Interviewer: The target is a TRASH domain-containing protein from Deferribacterales: MLKFLITGLLIYLAFTLFRKKKVESEQKEISDSVDLVKDEICGTYVEITSPYKVKYYDKIYYFCSKECMDKFIESKKNN

The starting binder is an antibody Fv: VH: EVKLVESGGDLVKPGGSLKLSCAASGFTFDDYFMSWVRQTPDKRLEWVATINEDGIYTYYPDSVKGRFTISRDNAKNTLYLQIDSLKSEDTAIYFCARVLSGPRFDYWGQGTSVTVSS VL: DIVMTQSPATLSVTPGDRVSLSCRASQTIRILVHWYQQKSHESPRLLIKFAKTLESGIPSRFSGSGSGSDFTLSINSVEPEDVGVYYCQNARGPSPTFGGGTKLEIK

Structure prediction before any mutation:
Amino acid sequence: MLKFLITGLLIYLAFTLFRKKKVESEQKEISDSVDLVKDEICGTYVEITSPYKVKYYDKIYYFCSKECMDKFIESKKNN
Amino acid sequence: EVKLVESGGDLVKPGGSLKLSCAASGFTFDDYFMSWVRQTPDKRLEWVATINEDGIYTYYPDSVKGRFTISRDNAKNTLYLQIDSLKSEDTAIYFCARVLSGPRFDYWGQGTSVTVSS
Amino acid sequence: DIVMTQSPATLSVTPGDRVSLSCRASQTIRILVHWYQQKSHESPRLLIKFAKTLESGIPSRFSGSGSGSDFTLSINSVEPEDVGVYYCQNARGPSPTFGGGTKLEIK
């Protein structure tokens, strides 16, 4: 029982690390556009001058719309 | 190798309904947004639906909103498009596409043909 | 929605020619444009991402340029296998839109 729970956690952690590495690779593809960042909700790129932004822990997240920003905020309330 | 195979295209009458399927293989399906893009007889490309990784968020252009429903079954590695209230302007080849941020379509299926005829 | 306008509609060339295909956006989209090639009886293929970056596996004779609202796809020496239709795609915002395409043919 405990062995399967530990294995499941390790698979989950490896999966999350793989997704994080993939996100970092995508950001590098546009790194010369320092004022463009990804909206994590819809996958589009937005300017850092966007009025739709949220500070969550030590990172500022930018969104293309109020709808995407509200979706992000709601997703964090249930953590 | 990434592979996307569409099916379910048919000849249908206006007002009818159709469900398209796309079988995905060669990649971790639930890591990716997926889209449907159609090509009309005049060769124009038109994006018609996008769905996020777990299927919670869906996106449509106004031209199809309310008639088209994108969905996915991640256990079966399958993307779907339900098309209701079919119109003649829905006549097209429908492609399943894998979406990368940006948004861009890095892999496309072969397409399935939908014809709406009176 | 952002309208993408491609010109010319058809381009007839001789192998070895340098060609340029134009794409214009109805408003500034920065570098958020991608290019696709569609050969006869095939699905579209991603060629160029973010205006200038070649997708992996694309021959170096292809290049992209532009920023803002005017973009160009260039082929520095056309080969017979380059025949097909070329589409630009707006990628600014969540709603992708495509240009009408430029058909490249060999004469």
């Amino acid at each position: 029982m405990l062995k399967f729970l530990i294995t499941g956690l390790l698979i989950y952690l490896a999966f999350t690390l793989f997704r994080k590495k993939k996100v970092e690779s995508e950001q590098k593809e546009i790194s010369d556009s320092v004022d463009l960042v990804k909206d994590e909700i819809c996958g589009t790129y937005v300017e850092i001058t966007s009025p739709y932004k949220v500070k969550y822990y030590d990172k500022i997240y930018y969104f293309c719309s109020k709808e995407c920003m509200d979706k992000f905020i709601e997703s964090k309330k249930n953590n | 190798e990434v592979k996307l195979v569409e099916s379910g295209g048919d000849l249908v009458k206006p007002g009818g309904s159709l469900k398209l399927s796309c079988a995905a293989s060669g990649f971790t399906f639930d890591d990716y947004f997926m889209s449907w893009v159609r090509q009309t007889p005049d060769k124009r490309l038109e994006w018609v639906a996008t769905i996020n990784e777990d299927g919670i968020y869906t996106y449509y252009p106004d031209s199809v909103k309310g008639r088209f429903t994108i969905s996915r079954d991640n256990a079966k590695n399958t993307l779907y498009l339900q098309i209701d209230s079919l119109k003649s302007e829905d006549t097209a080849i429908y492609f399943c596409a894998r979406v990368l941020s940006g948004p861009r379509f890095d892999y496309w299926g072969q397409g399935t043909s939908v014809t709406v005829s009176s | 929605d952002i309208v993408m306008t491609q010109s010319p509609a058809t381009l007839s060339v001789t192998p070895g020619d340098r060609v340029s295909l134009s794409c214009r956006a109805s408003q500034t989209i920065r570098i958020l444009v991608h290019w696709y090639q569609q050969k006869s009886h095939e699905s579209p293929r991603l060629l160029i991402k973010f205006a200038k970056t070649l997708e992996s596996g694309i021959p170096s004779r292809f290049s992209g340029s532009g920023s803002g609202s005017d973009f160009t796809l260039s082929i520095n020496s056309v080969e017979p296998e380059d025949v097909g239709v070329y589409y630009c795609q707006n990628a600014r915002g969540p709603s992708p839109t495509f240009g009408g395409g430029t058909k490249l043919e060999i004469k």

How does it sit?

Designer: In the middle, VH CDR-H3 and VL CDR-L3 meet the target's C42 to Y45 stretch, with VH F33 and CDR-H2 alongside on I41 and C42. Salt bridges reach target R19 and E29 on one side, and D35 and E47 on the other. Every structure and outcome here is computed, and none is measured. Numbering runs sequentially along each chain; binder residues carry VH or VL, and the rest are the target's. Each mutant is built on the incumbent, the best design so far.

Interviewer: VH Y57 lies against I41 and K71, and VH P103 against T44. Should a mutant with VH Y57W and P103L bind worse?

Designer: No, it is predicted to bind better, and becomes the incumbent. The tryptophan rests on K71, and the leucine covers G43 as well as T44. Larger nonpolar side chains may bury more surface, though neither edit can take sole credit.

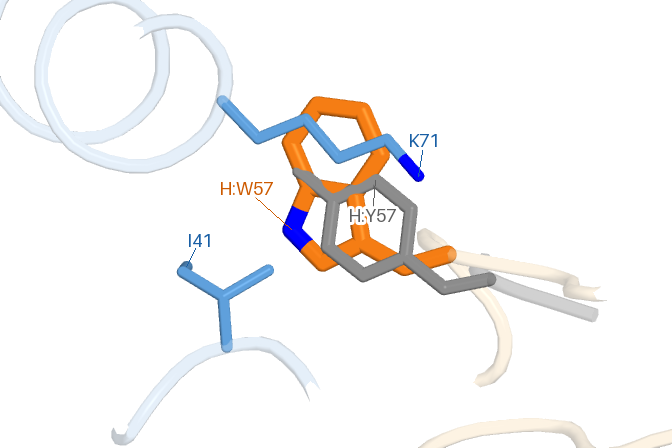
VH Y57W near I41 and K71, with the old side chain gray, the new one orange and target residues blue. In every panel, a dashed line is a polar contact in that particular model; the text follows the consensus of the predictions, so the two can differ.

Interviewer: VL F50 touches I30 and Y45, VL G93 hydrogen-bonds to T44 through its backbone, and VL P94 meets C42 and C64. Would you expect VL F50L, G93D and P94L to help?

Designer: No, they should hinder engagement badly. No reliable pose emerges. Replacing both glycine and proline could reshape CDR-L3, but the culprit is unclear.

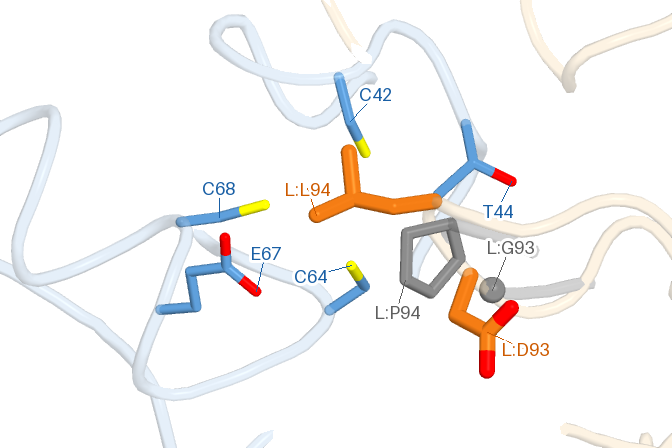
VL P94L and G93D with C42, T44, C64, E67 and C68.

Interviewer: VH Y59 contacts I41 and C42 and hydrogen-bonds to the I41 backbone. Assess whether VH Y59F damages binding.

Designer: It doesn't; predicted binding improves, and the edit stays. The ring keeps both neighbors and adds K71. Only a hydroxyl is removed, so this patch seems to value nonpolar contact over that hydrogen bond.

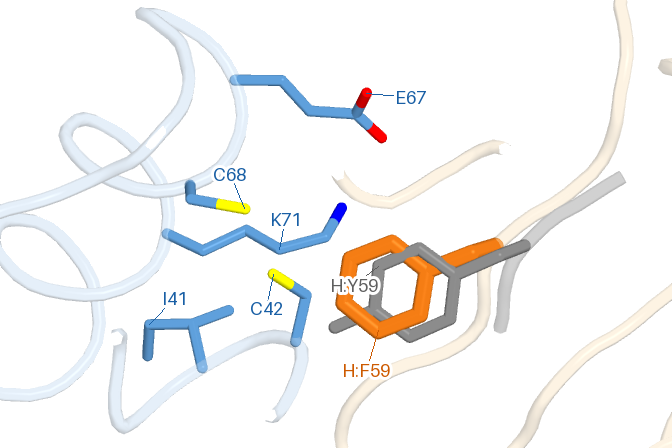
VH Y59F among I41, C42, E67, C68 and K71.

Interviewer: VH G102 makes a backbone hydrogen bond with G43, VH L103 sits on T44, and VL G93 grazes C42, T44 and C64. I need something at least as good as the incumbent. Do VH G102S, VH L103F and VL G93S clear that bar?

Designer: No, the prediction falls far short. The backbone bond and T44 contact survive, but VH F33 loses I41 and VL F50 loses Y45. Added bulk at the center may push the neighbors away.

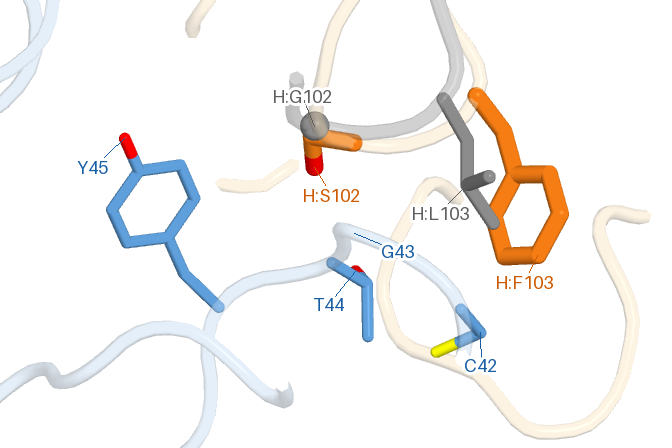
VH G102S and L103F beside C42, G43, T44 and Y45.

Interviewer: VH L103Q alone, replacing that leucine on T44: keep or toss?

Designer: Either, since predicted binding is about the same; the incumbent stays. Glutamine trades the T44 contact for a hydrogen bond to the C42 backbone, and VL K52 gains a salt bridge with D32. The exchange appears to be even.

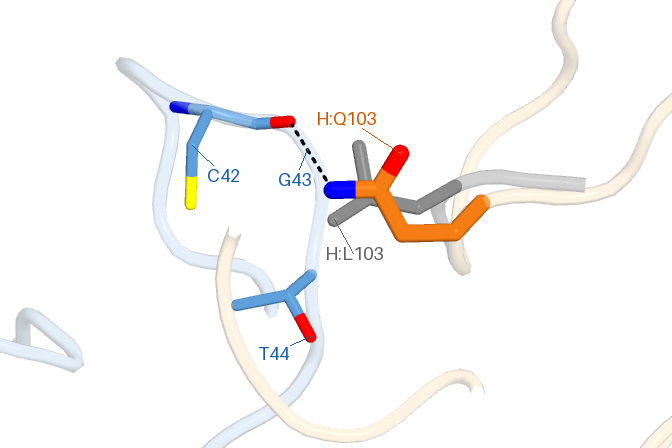
VH L103Q near C42, G43 and T44.

Interviewer: VH W57 rests on I41 and K71, VH R104 pairs with E29, and VL S95 has no stable contact. With VH W57Y, VH R104Y and VL S95R, would the binder hold more firmly?

Designer: No, about as firmly in the model, so none is adopted. VH Y57 keeps both contacts and hydrogen-bonds to the K71 backbone, while the other new residues find no lasting partner. The E29 salt bridge looks dispensable, unless gains elsewhere mask its loss.

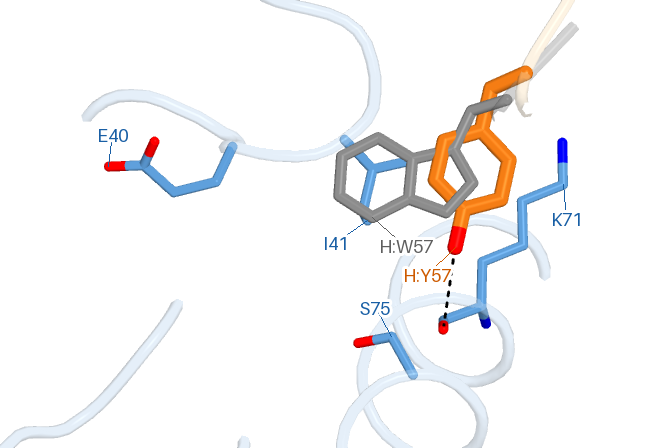
VH W57Y with E40, I41, K71 and S75.

Interviewer: VH F33 covers I41 and C42, VL L32 touches Y45, and framework residue VL K49 pairs with E29. Should VH F33I, VL L32W and VL K49Y make binding worse?

Designer: Yes, far worse by prediction, with no dependable pose. Tryptophan might crowd Y45, and a favorable charge disappears, but these effects can't be separated.

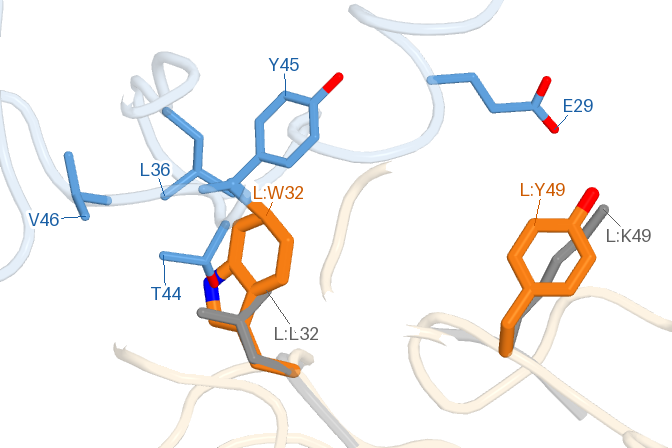
VL L32W and K49Y with E29, L36, T44, Y45 and V46.

Interviewer: Would VH F33M, VL F50D and VL G93A help? The old rings cover I41 and C42, and I30 and Y45, respectively; the glycine only brushes the target.

Designer: No, they should hinder engagement. The methionine retains only C42 and the aspartate only I30, although the alanine's backbone hydrogen-bonds to T44. Lost packing probably matters, and an acid seems ill-suited beside I30 and the target's nearby glutamates.

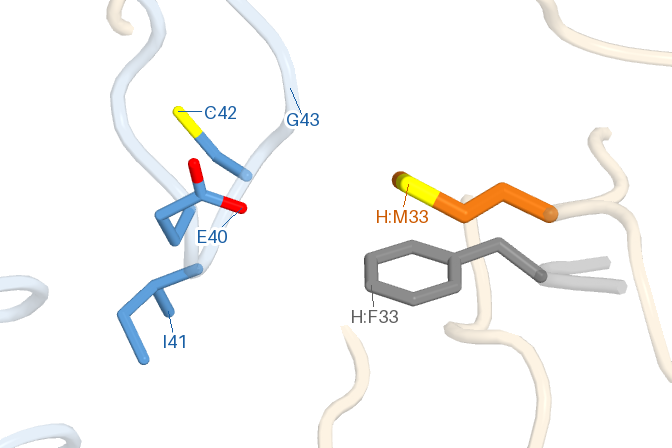
VH F33M beside E40, I41, C42 and G43.

Interviewer: VH F33 still sits on I41 and C42, and VH S101 on Y45. Assess whether VH F33R with S101W does damage.

Designer: It doesn't; computed binding improves, and this is the new incumbent. Arginine hydrogen-bonds to the backbone of E40, I41 and C42, while tryptophan spreads over K38, D39, G43 and Y45. Donors suit a loop's exposed carbonyls, and a broad ring suits the adjoining surface. Together they apparently outweigh losing the salt bridge from VL R92 to E47.

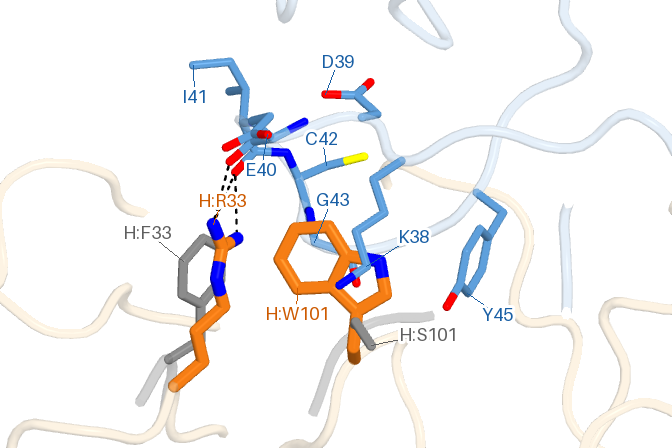
VH S101W and F33R along K38 to G43, with Y45.

Interviewer: VL R30 lies against E47 and forms a salt bridge with it. Does VL R30T at least equal the incumbent?

Designer: Yes, it matches it in the prediction, without replacing it. Threonine still touches E47, which suggests the charge pair contributes little.

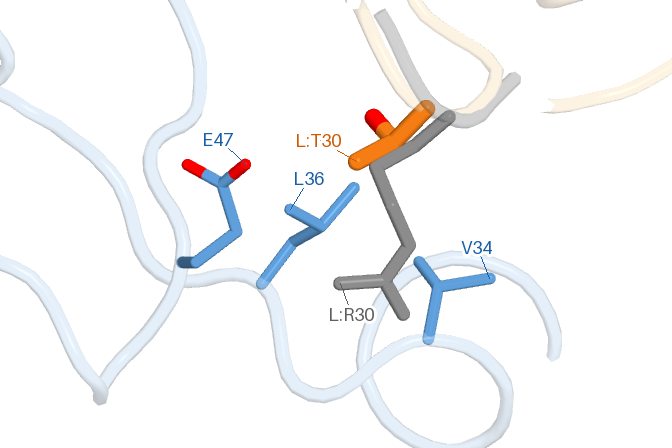
VL R30T near V34, L36 and E47.

Interviewer: VH L100, VH R104 and VL P96 currently have no stable target contacts. VH L100E, VH R104Y and VL P96I: keep or toss?

Designer: Keep all three; predicted binding improves. The glutamate forms salt bridges with R19 and K22, and the tyrosine rests on E26 and hydrogen-bonds to K22 and E26. VH D31 and Y32 also engage R19, while the isoleucine makes no lasting contact. An acid plausibly complements this helix's basic face, though the edits come as a set.

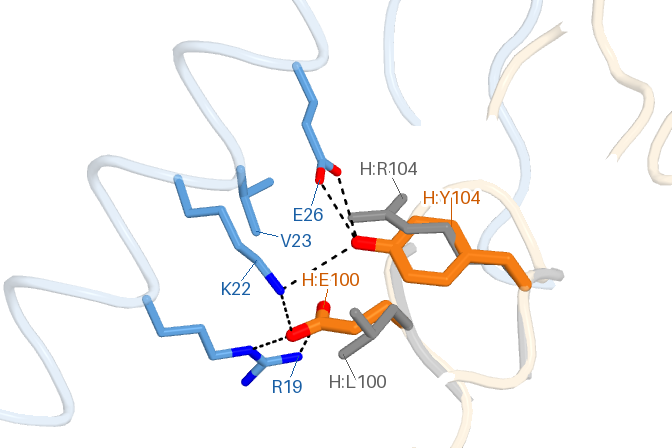
VH L100E and R104Y facing R19, K22, V23 and E26, with the old binder laid onto the new pose.

Interviewer: VH G102 still bonds backbone to backbone with G43. Would VH G102D grip more firmly?

Designer: No, much less firmly according to the model, which finds no credible pose. Such a close backbone approach probably leaves little room for a side chain. That also fits the earlier mutant containing VH G102S.

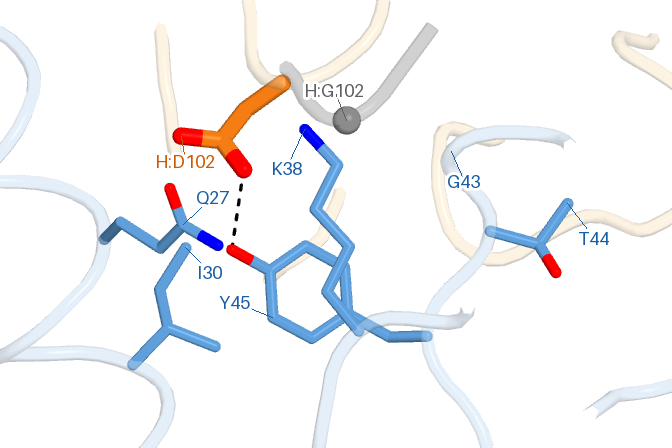
VH G102D with Q27, I30, K38, G43, T44 and Y45.

Interviewer: VH E100 pairs with R19 and K22, and VH L103 covers G43 and T44. Should VH E100T with L103Q bind worse?

Designer: Yes, far worse is the prediction. The pose shifts, threonine merely skims K38, glutamine sits on K38 and G43, and VH D31 and Y32 release R19. Since VH L103Q was neutral in an earlier background, the missing salt bridges are the likelier cause.

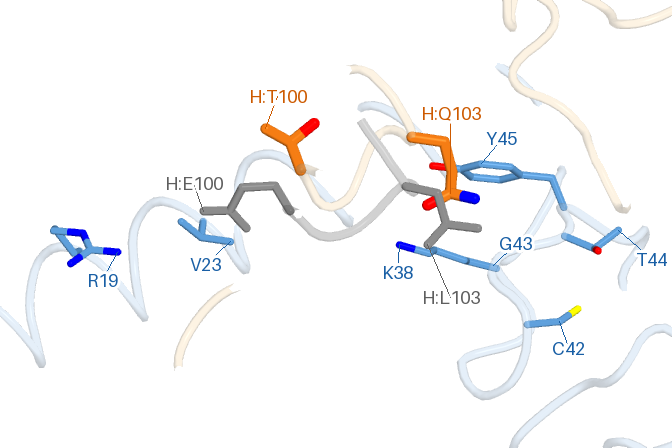
VH L103Q and E100T with R19, V23, K38 and C42 to Y45.

Interviewer: The VH D31 backbone hydrogen-bonds to R19, and VH Y104 engages K22 and E26. Would you expect VH D31W and Y104N to help?

Designer: No, they should hinder engagement severely, and no pose is trustworthy. Tryptophan removes an acid near R19 and asparagine offers less reach than tyrosine; either could disturb the hold on the helix.

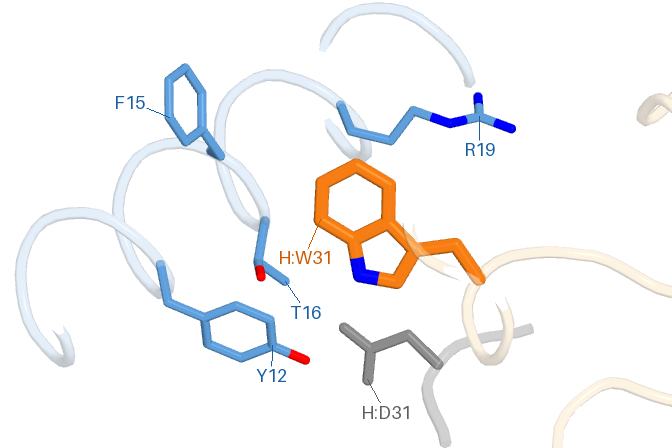
VH D31W near Y12, F15, T16 and R19.

Interviewer: VH R33 bonds to the E40 and I41 backbone and lies over C42 and G43. VL R30 contacts S33, V34 and E47. Assess VH R33S with VL R30Y.

Designer: Predicted binding suffers greatly. Serine makes no lasting contact, and VH W101 loses Y45, while tyrosine hydrogen-bonds to E47. Given that threonine was tolerated at VL 30, I suspect serine, which seems too short to reach the loop.

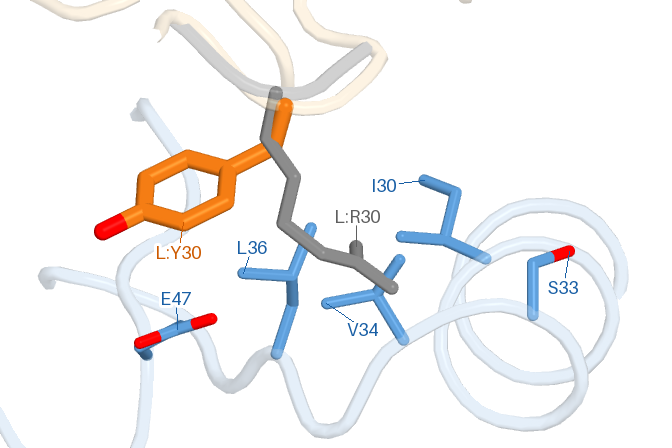
VL R30Y with I30, S33, V34, L36 and E47.

Interviewer: VH Y32 rests on R19, VH R33 holds that loop, and VH W101 spans V23, K38, E40, G43 and Y45. Do VH Y32Q, R33I and W101T clear the incumbent's bar?

Designer: No, they are predicted to fall far short. Glutamine loses R19, isoleucine only grazes C42 and G43, and threonine keeps just K38 and Y45. Both VH E100 salt bridges vanish too, suggesting that the central anchors and the helix contacts support each other.

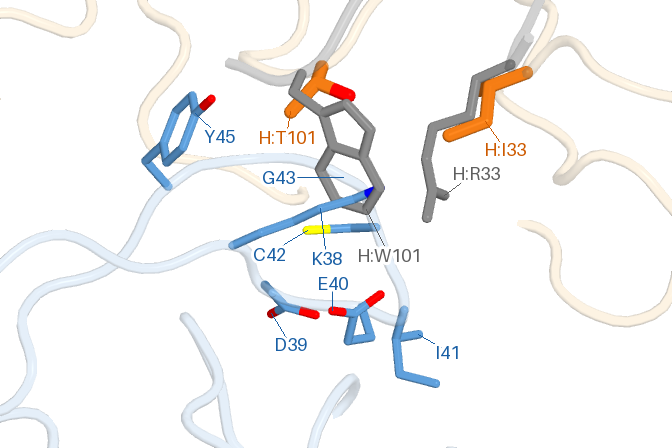
VH W101T and R33I along K38 to G43, with Y45.

Interviewer: VH E53 and F105 have no stable target contacts; VL R30 touches S33 and V34 and pairs with E47. VH E53D, VH F105M and VL R30H: keep or toss?

Designer: Keep; computed binding improves, making this the incumbent. Histidine lies against V34 and E47 without a salt bridge, and VH R33 regains a hydrogen bond to the C42 backbone. Neither VH edit makes steady contact, so the contacts don't clearly explain the gain.

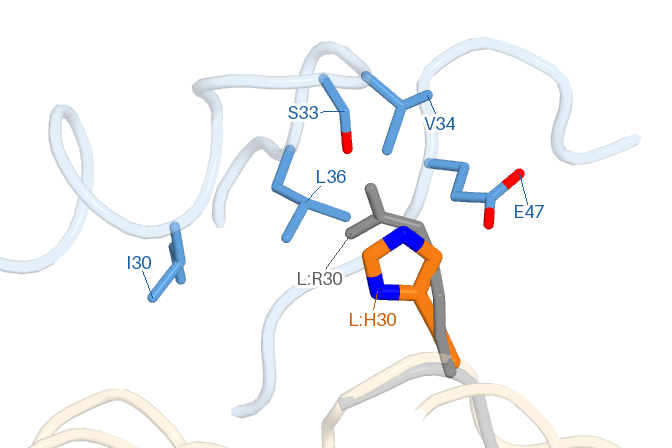
VL R30H with I30, S33, V34, L36 and E47.

Interviewer: VL F50 nestles against E26, I30 and Y45. Would VL F50L alone hold more firmly?

Designer: No, less firmly in the model, so phenylalanine stays. Leucine keeps I30 and Y45 but loses E26, and a new hydrogen bond from VL H30 to E47 doesn't compensate. The broader ring probably fills this site better, consistent with the earlier mutants that replace it.

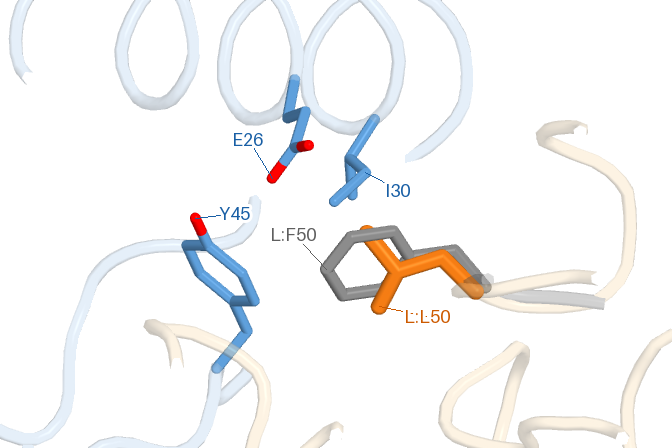
VL F50L beside E26, I30 and Y45.

Interviewer: Which design is best overall?

Designer: The one carrying VH F33R, E53D, Y57W, Y59F, L100E, S101W, P103L, R104Y and F105M, with VL R30H and P96I. It is predicted to bind far better than the start, with a confidently modelled interface.

Its sequence is: VH: EVKLVESGGDLVKPGGSLKLSCAASGFTFDDYRMSWVRQTPDKRLEWVATINDDGIWTFYPDSVKGRFTISRDNAKNTLYLQIDSLKSEDTAIYFCARVEWGLYMDYWGQGTSVTVSS VL: DIVMTQSPATLSVTPGDRVSLSCRASQTIHILVHWYQQKSHESPRLLIKFAKTLESGIPSRFSGSGSGSDFTLSINSVEPEDVGVYYCQNARGPSITFGGGTKLEIK

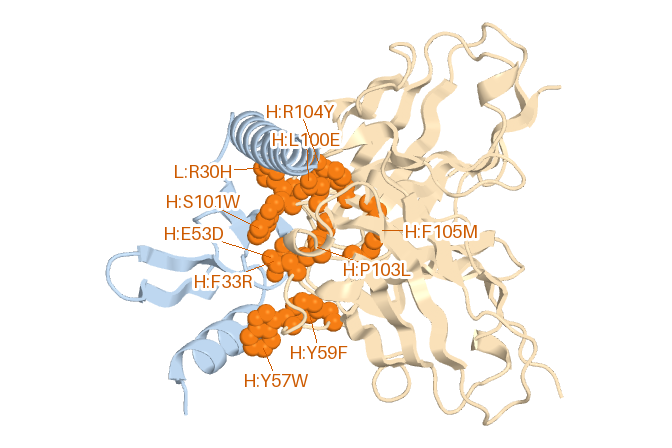
The final complex, target pale blue and binder pale orange, with side chains that differ from the start as orange spheres.

Interviewer: What does this target want from a binder?

Designer: At the center, the predictions favor arginine at VH 33 to bond with the E40 to C42 backbone, tryptophan at VH 101 across K38 to Y45, and glycine at VH 102 against G43. Along the helix, they favor an acid at VH 100 for R19 and K22, with tyrosine at VH 104 on E26. Aromatic rings suit the flanks: VH 57 and 59 over I41 and K71, with phenylalanine preferred at 59, and VL F50 over I30 and Y45. VL 30 needs no positive charge, and VH 103 may accept leucine or glutamine. The predictions argue against adding a side chain at VH 102, shrinking VL F50 and, less certainly because those edits come in groups, shortening VH R33 or W101 or removing the charge from VH E100.